Interviewer: What surface of the target does the binder cover?

Designer: A patch of helices and connecting loops on an acyl carrier protein from Pseudoalteromonas, mixing hydrophobic and charged side chains. All structures and outcomes here are predicted by computer, not measured.

Interviewer: The target sequence is: MSVDRGNLTMLFVDTLKINDADLNKSFSESGGNSVLAMKFILRAKKESGLEIPMEWLFNNKPISQLIDDIHDLSL

The starting antibody Fv, numbered sequentially along each chain, is: VH: EVQLVESGGGLVQPGGSLRLSCAASGFRFDKFAMNWVRQAPGKGLEWVGFISSERNGGTTEYSTSVKGRFTISRDNSKNTLYLQMNSLRAEDTAVYYCARAGLAFAFDFWGQGTLVTVSS VL: DIQMTQSPSSLSASVGDRVTITCRASSSVIFLHWYQQKPGKAPKLLIYDASNLESGVPSRFSGSGSGTDYTLTISSLQPEDFATYYCQQYRDNTYTFGQGTKLEIK

Here is the predicted structure of the unmutated complex.
Amino acid sequence: MSVDRGNLTMLFVDTLKINDADLNKSFSESGGNSVLAMKFILRAKKESGLEIPMEWLFNNKPISQLIDDIHDLSL
Amino acid sequence: EVQLVESGGGLVQPGGSLRLSCAASGFRFDKFAMNWVRQAPGKGLEWVGFISSERNGGTTEYSTSVKGRFTISRDNSKNTLYLQMNSLRAEDTAVYYCARAGLAFAFDFWGQGTLVTVSS
Amino acid sequence: DIQMTQSPSSLSASVGDRVTITCRASSSVIFLHWYQQKPGKAPKLLIYDASNLESGVPSRFSGSGSGTDYTLTISSLQPEDFATYYCQQYRDNTYTFGQGTKLEIK
């Protein structure tokens, strides 16, 4: 998977199994839990080689901010 | 390729102080929570404390056995984790490990350990 | 504080045996992990969140459990599996290790 913001958005949508993502909501507010967080991180590692810290998915920051932070991690 | 290397252990008298270092390489150190774990000779593992990433506020938590005496800090520009140990006691004698928190906050990488001996 | 009790504290077994180690928490935990430690070495992560094998860990290792009761199973013991095993709980930014289970060759 490329590390562009569109692909990151789709990875969140696929992981959370929602029809559209409110990018202003946090991972947990969008239905995320520890199992889904681990699936997201493992899939990102497999598809792009990124090592996303677990604690990033357990703060109250919006998914839009998470996408920016993950994109910056890839640079 | 992830490496954690502890240093700074040695012999110290009761009531003394010592600072341990953990040099990190092979990962984005500044993005991860880090931990200290100790093991007294012939005994089991004991969690000492943790420090969060800067992004999560750089907050710390300590085991009750060391709270008020030990301080965890980090220097992200040097990729280095620190443990400042004050008011040392004989029961603080142990090998001290640093560890990275990975998936489910499990410790996926550990250093080799550094021995601290508190003895008169 | 959550207390973790492993059983047994030590055991002797032969190559090829099935071995089960249990870990009991004094109250519910969020994550439960298993580590292996050989003499003079740092611990090594085996299993995270009860049942997920860490990369490079042989499939003869498995974990199960929830709430307060957890098990680590080695389905067919190998010579390199003689070590001390620790469970570890995580809850609310704090950790507790079990006291360890020493597995010796018979």

Take heavy R55->N/heavy N56->H, both in CDR-H2. The start has no reliable pose, so neither original residue has known contacts. Is this neutral for binding?

Designer: No, it's predicted to be detrimental. The pose stays uncertain, so contacts offer no explanation. The start remains our template, the best design so far.

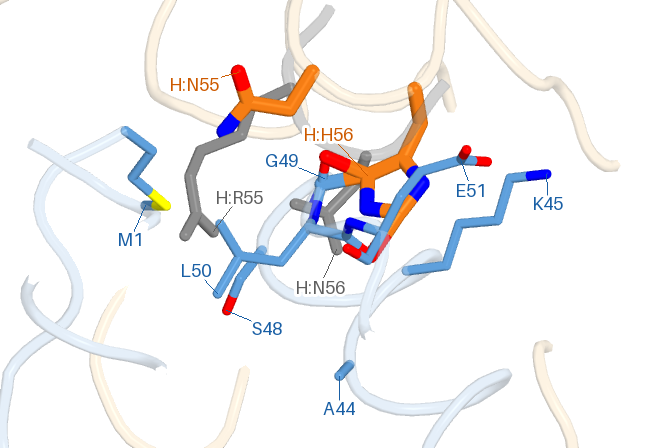
Heavy R55->N/heavy N56->H near target K45, S48 and E51, with the old binder laid onto the new pose, old side chains gray, new ones orange and target residues blue. Each close-up shows one of several predicted models, with close polar atoms joined by dashes; the text counts only contacts that most of the models share.

Interviewer: Any benefit from heavy N56->K/light D49->P, in CDR-H2 and CDR-L2, again without known contacts?

Designer: None. The pair is a predicted liability and is dropped. There is still no dependable pose to interpret.

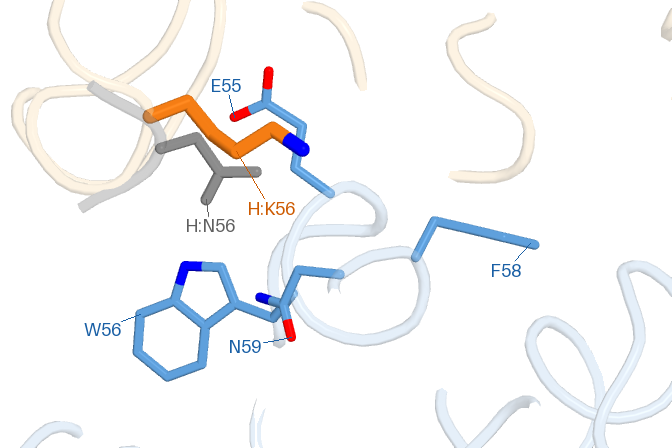
Heavy N56->K with target E55, W56, F58 and N59.

Interviewer: Does heavy R55->Y/light I30->D, in CDR-H2 and CDR-L1, bring stronger binding than the unplaced template?

Designer: Yes, stronger binding is predicted, and this becomes the template. A pose emerges in which heavy Y55 lies against target W56, K61, L66 and D69, hydrogen bonding to D69. A ring with a hydroxyl suits that partly greasy, partly polar spot. Light D30 makes no lasting contact, but the mutations come together, so neither gets sole credit.

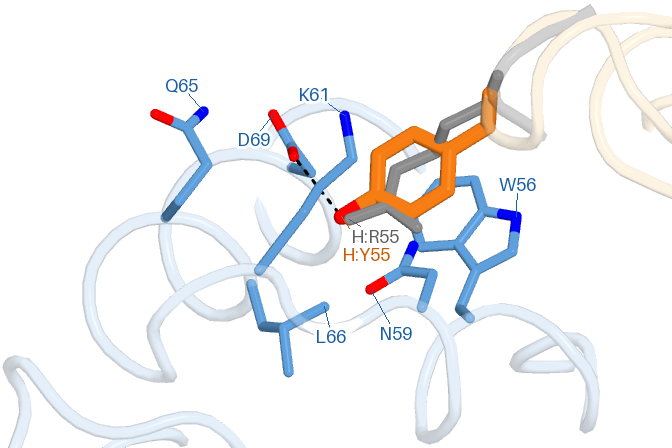
Heavy R55->Y with target W56, K61, L66 and D69.

Interviewer: Heavy A33, in CDR-H1, just grazes target E55. What affinity change is expected for heavy A33->R?

Designer: A predicted increase, so it joins the template. The arginine forms a salt bridge with target E55, which probably outweighs the loss of a hydrogen bond from heavy N56 to target N59.

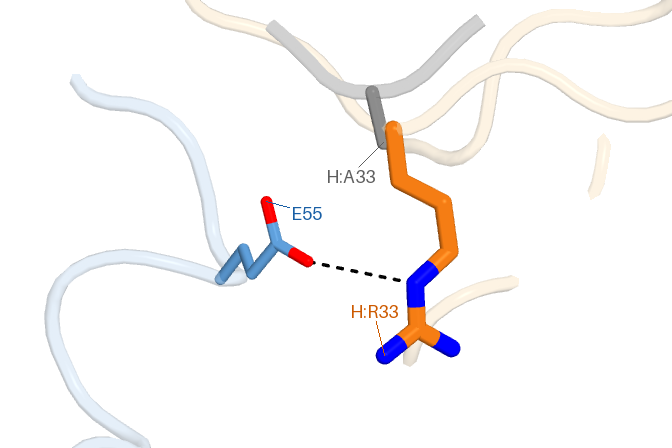
Heavy A33->R with target E55.

Interviewer: Give me a call on heavy N56->Y/light F31->R: keep, cut or indifferent? The asparagine rests on target E55 and hydrogen bonds to its backbone, while the phenylalanine, in CDR-L1, touches target S34.

Designer: Cut; predicted binding worsens greatly. The pose becomes unreliable again. Losing the backbone hydrogen bond could matter, but either mutation might be responsible.

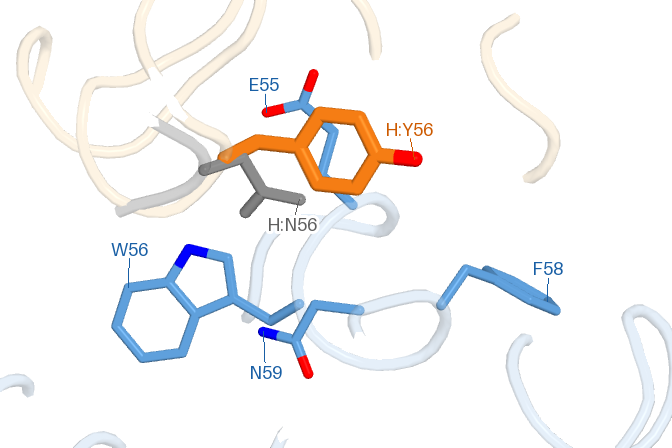
Heavy N56->Y with target E55, W56, F58 and N59.

Interviewer: Heavy F105, in CDR-H3, sits against target M54 and E55. Is heavy F105->Y a neutral change?

Designer: Yes, about neutral in the prediction, so the template stands. Tyrosine touches the same residues, and its hydroxyl apparently adds nothing useful.

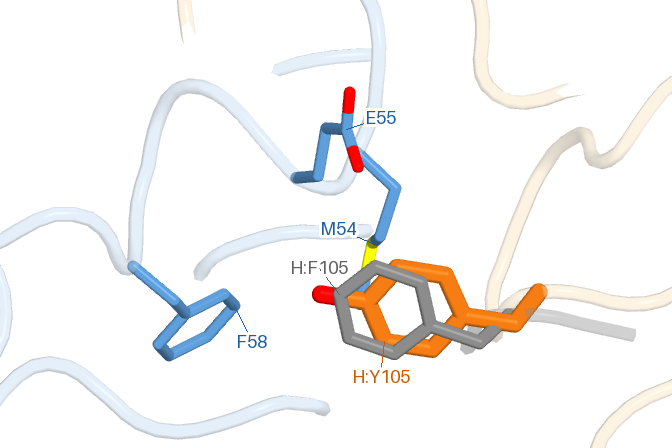
Heavy F105->Y with target M54, E55 and F58.

Interviewer: Heavy K31, in CDR-H1, lies along target W56 and L73. Any benefit from heavy K31->Y?

Designer: None. It's a large predicted liability, so lysine stays. Tyrosine keeps those neighbours, but target E51 loses both its contact with heavy F32 and its salt bridge with heavy R100. The bulky ring may shift the binder away from E51.

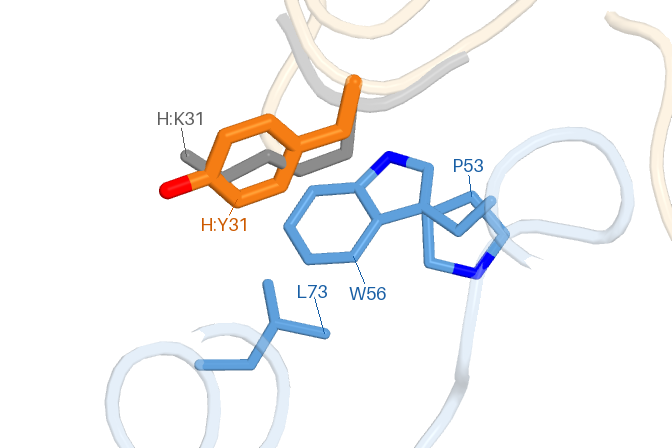
Heavy K31->Y with target P53, W56 and L73.

Interviewer: Does heavy K31->I/heavy Y55->V strengthen binding? The lysine meets target W56 and L73, and the tyrosine spans target W56, K61, L66 and D69.

Designer: No, modelled binding weakens, and both are dropped. Isoleucine adds contact with target P53, but valine reaches only W56 and cannot hydrogen bond to D69. That shorter reach is a plausible cause, though the isoleucine may contribute.

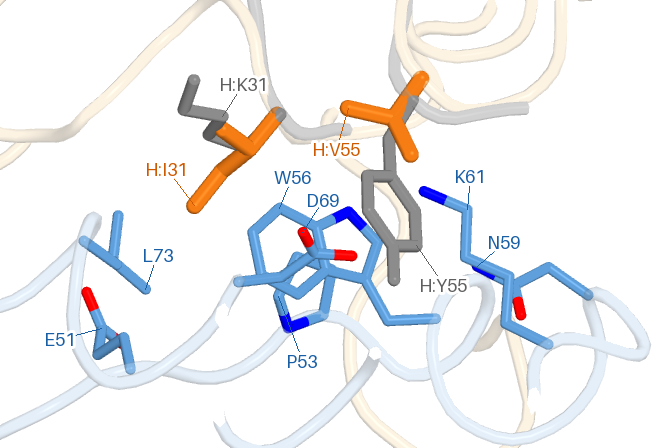
Heavy K31->I/heavy Y55->V with target P53, W56, D69 and L73.

Interviewer: What change is expected for heavy Y55->P alone, replacing that same ring and its hydrogen bond to target D69?

Designer: A predicted decrease, so tyrosine stays. Proline touches only target W56, and heavy N56 loses its bond to the target E55 backbone. Proline is short and constrains the loop, and both traits may hurt.

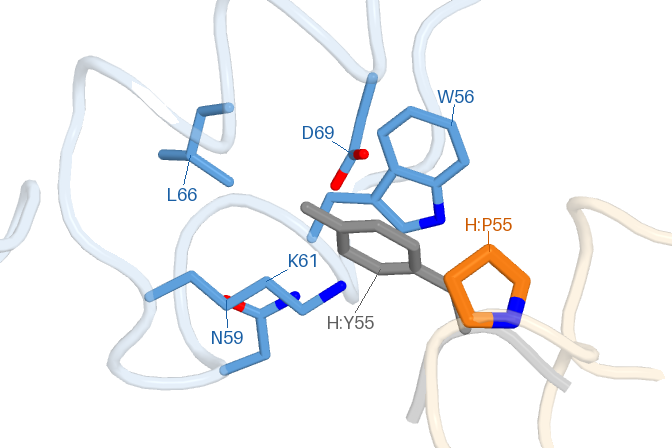
Heavy Y55->P with target W56, K61, L66 and D69.

Interviewer: And your call on heavy Y55->W, in the same spot between target W56 and D69?

Designer: Cut; computed binding worsens. Tryptophan keeps all of tyrosine's contacts, including a hydrogen bond to target D69, and adds target N59. Yet heavy N56 again loses its bond to the target E55 backbone. The larger ring seems to gain contact at its neighbour's expense.

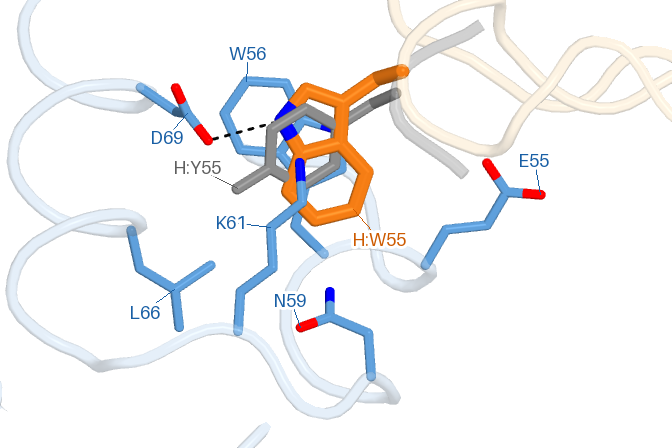
Heavy Y55->W with target E55, W56, N59 and D69.

Interviewer: Heavy S52, in CDR-H2, only brushes target E55. Is heavy S52->R neutral?

Designer: No, it's predicted to be strongly detrimental, and we discard it. The arginine presses against target E55 without forming a salt bridge. Heavy R33 already pairs with that glutamate in the template, so crowding is possible, but the contacts don't explain so large a loss.

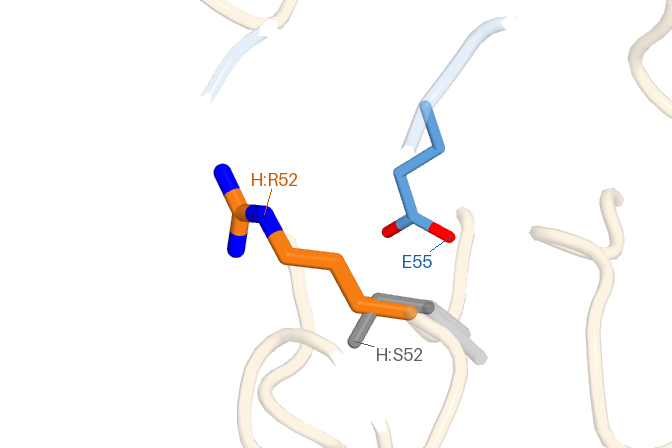
Heavy S52->R with target E55.

Interviewer: Heavy A104, in CDR-H3, lightly touches target M38 and M54. Any benefit from heavy A104->L?

Designer: None. It's a predicted liability, so alanine stays. Leucine meets target S34 and M54 but leaves M38, and light D49 loses M38 too. The extra bulk probably disturbs the fit around that methionine.

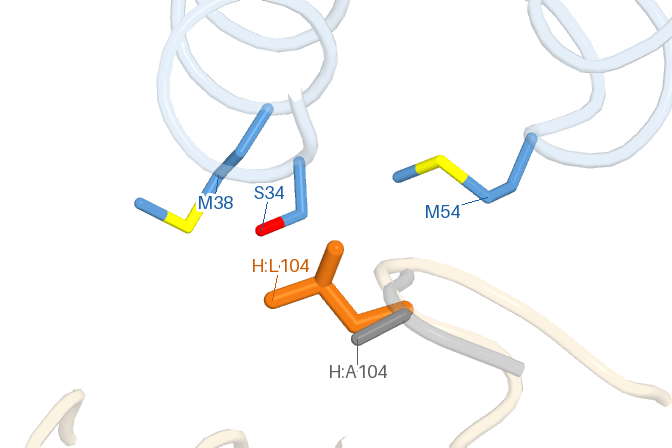
Heavy A104->L with target S34, M38 and M54.

Interviewer: Heavy R28, in CDR-H1, hydrogen bonds to the target L73 backbone, and light Y48, in the framework, rests on target M38. Does heavy R28->Y/light Y48->K bring stronger binding?

Designer: No, predicted binding weakens sharply, and the template is unchanged. Heavy Y28 has no stable contact, while light K48 still meets target M38, joined by light N52. Heavy F32 and R100 lose target E51, and heavy N56 loses its bond to the target E55 backbone. That suggests a broad shift, which can't be pinned on either mutation.

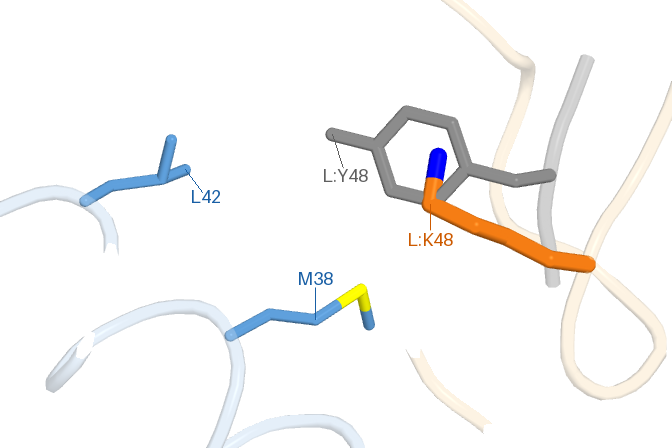
Light Y48->K with target M38 and L42.

Interviewer: What change is expected for heavy R33->K/light F31->L? The arginine has the salt bridge to target E55, and the phenylalanine sits on target S34.

Designer: A predicted increase, making this the template. Lysine lies against target E55 without the salt bridge, leucine only skims target S34, and heavy N56 regains its hydrogen bond to target N59. Smaller side chains may let CDR-H2 settle better, though their separate effects are unknown. The salt bridge itself appears dispensable.

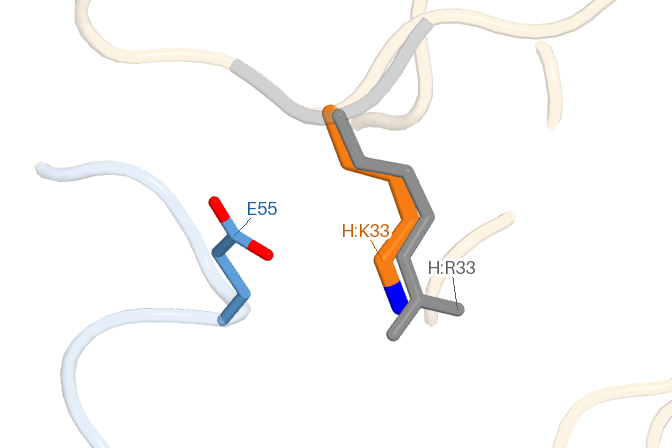
Heavy R33->K with target E55.

Interviewer: Heavy A101, in CDR-H3, has no consistent target contact. Keep, cut or indifferent on heavy A101->V?

Designer: Keep; predicted binding improves. Valine makes no consistent contact either, but heavy N56 gains a further hydrogen bond to target E55. The effect looks indirect, perhaps through firmer packing of the binder's loops.

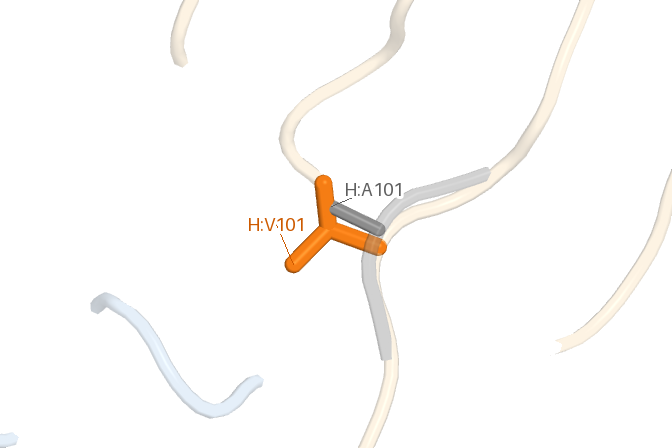
Heavy A101->V, with no target residue close enough to be drawn.

Interviewer: Which design is best overall?

Designer: That one, carrying heavy A33->K/heavy R55->Y/heavy A101->V/light I30->D/light F31->L. It is predicted to bind far better than the start, with a confident interface. Its sequence is: VH: EVQLVESGGGLVQPGGSLRLSCAASGFRFDKFKMNWVRQAPGKGLEWVGFISSEYNGGTTEYSTSVKGRFTISRDNSKNTLYLQMNSLRAEDTAVYYCARVGLAFAFDFWGQGTLVTVSS VL: DIQMTQSPSSLSASVGDRVTITCRASSSVDLLHWYQQKPGKAPKLLIYDASNLESGVPSRFSGSGSGTDYTLTISSLQPEDFATYYCQQYRDNTYTFGQGTKLEIK

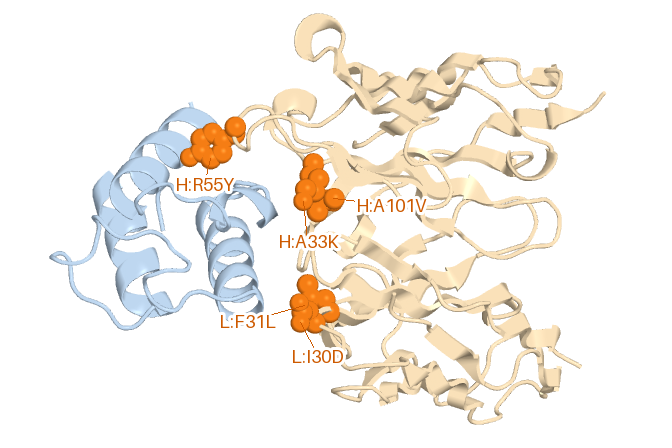
The final complex, with the target pale blue, the binder pale orange and side chains that differ from the start as orange spheres.

Interviewer: So what does this target want from a binder?

Designer: The predictions favor an interface carried mostly by the heavy chain, centred on target E55 and W56. Around E55, they favor small polar residues, heavy S53 and N56, for hydrogen bonds, with lysine at heavy 33 alongside. Tyrosine is the preferred residue tried at heavy 55, covering target W56 and reaching D69. Heavy K31 lays its flexible chain along target W56 and L73, and heavy R28 bonds to the L73 backbone.

Target E51 pairs with heavy R100 and touches heavy F32, despite the like charge of heavy D108 nearby. The hydrophobic stretch takes heavy L103 on target M38, I41 and L42, a small heavy A104 beside M38, and an aromatic ring at heavy 105 by target M54 and F58. Light Y48 and D49 also cover M38, and valine is favored away from the contact surface at heavy 101.

The predictions disfavor extra bulk at heavy 31, 52 and 104, and proline or tryptophan at heavy 55. Above all, they argue against adding local contact at the cost of heavy N56's hold on the target E55 backbone or the contacts around target E51.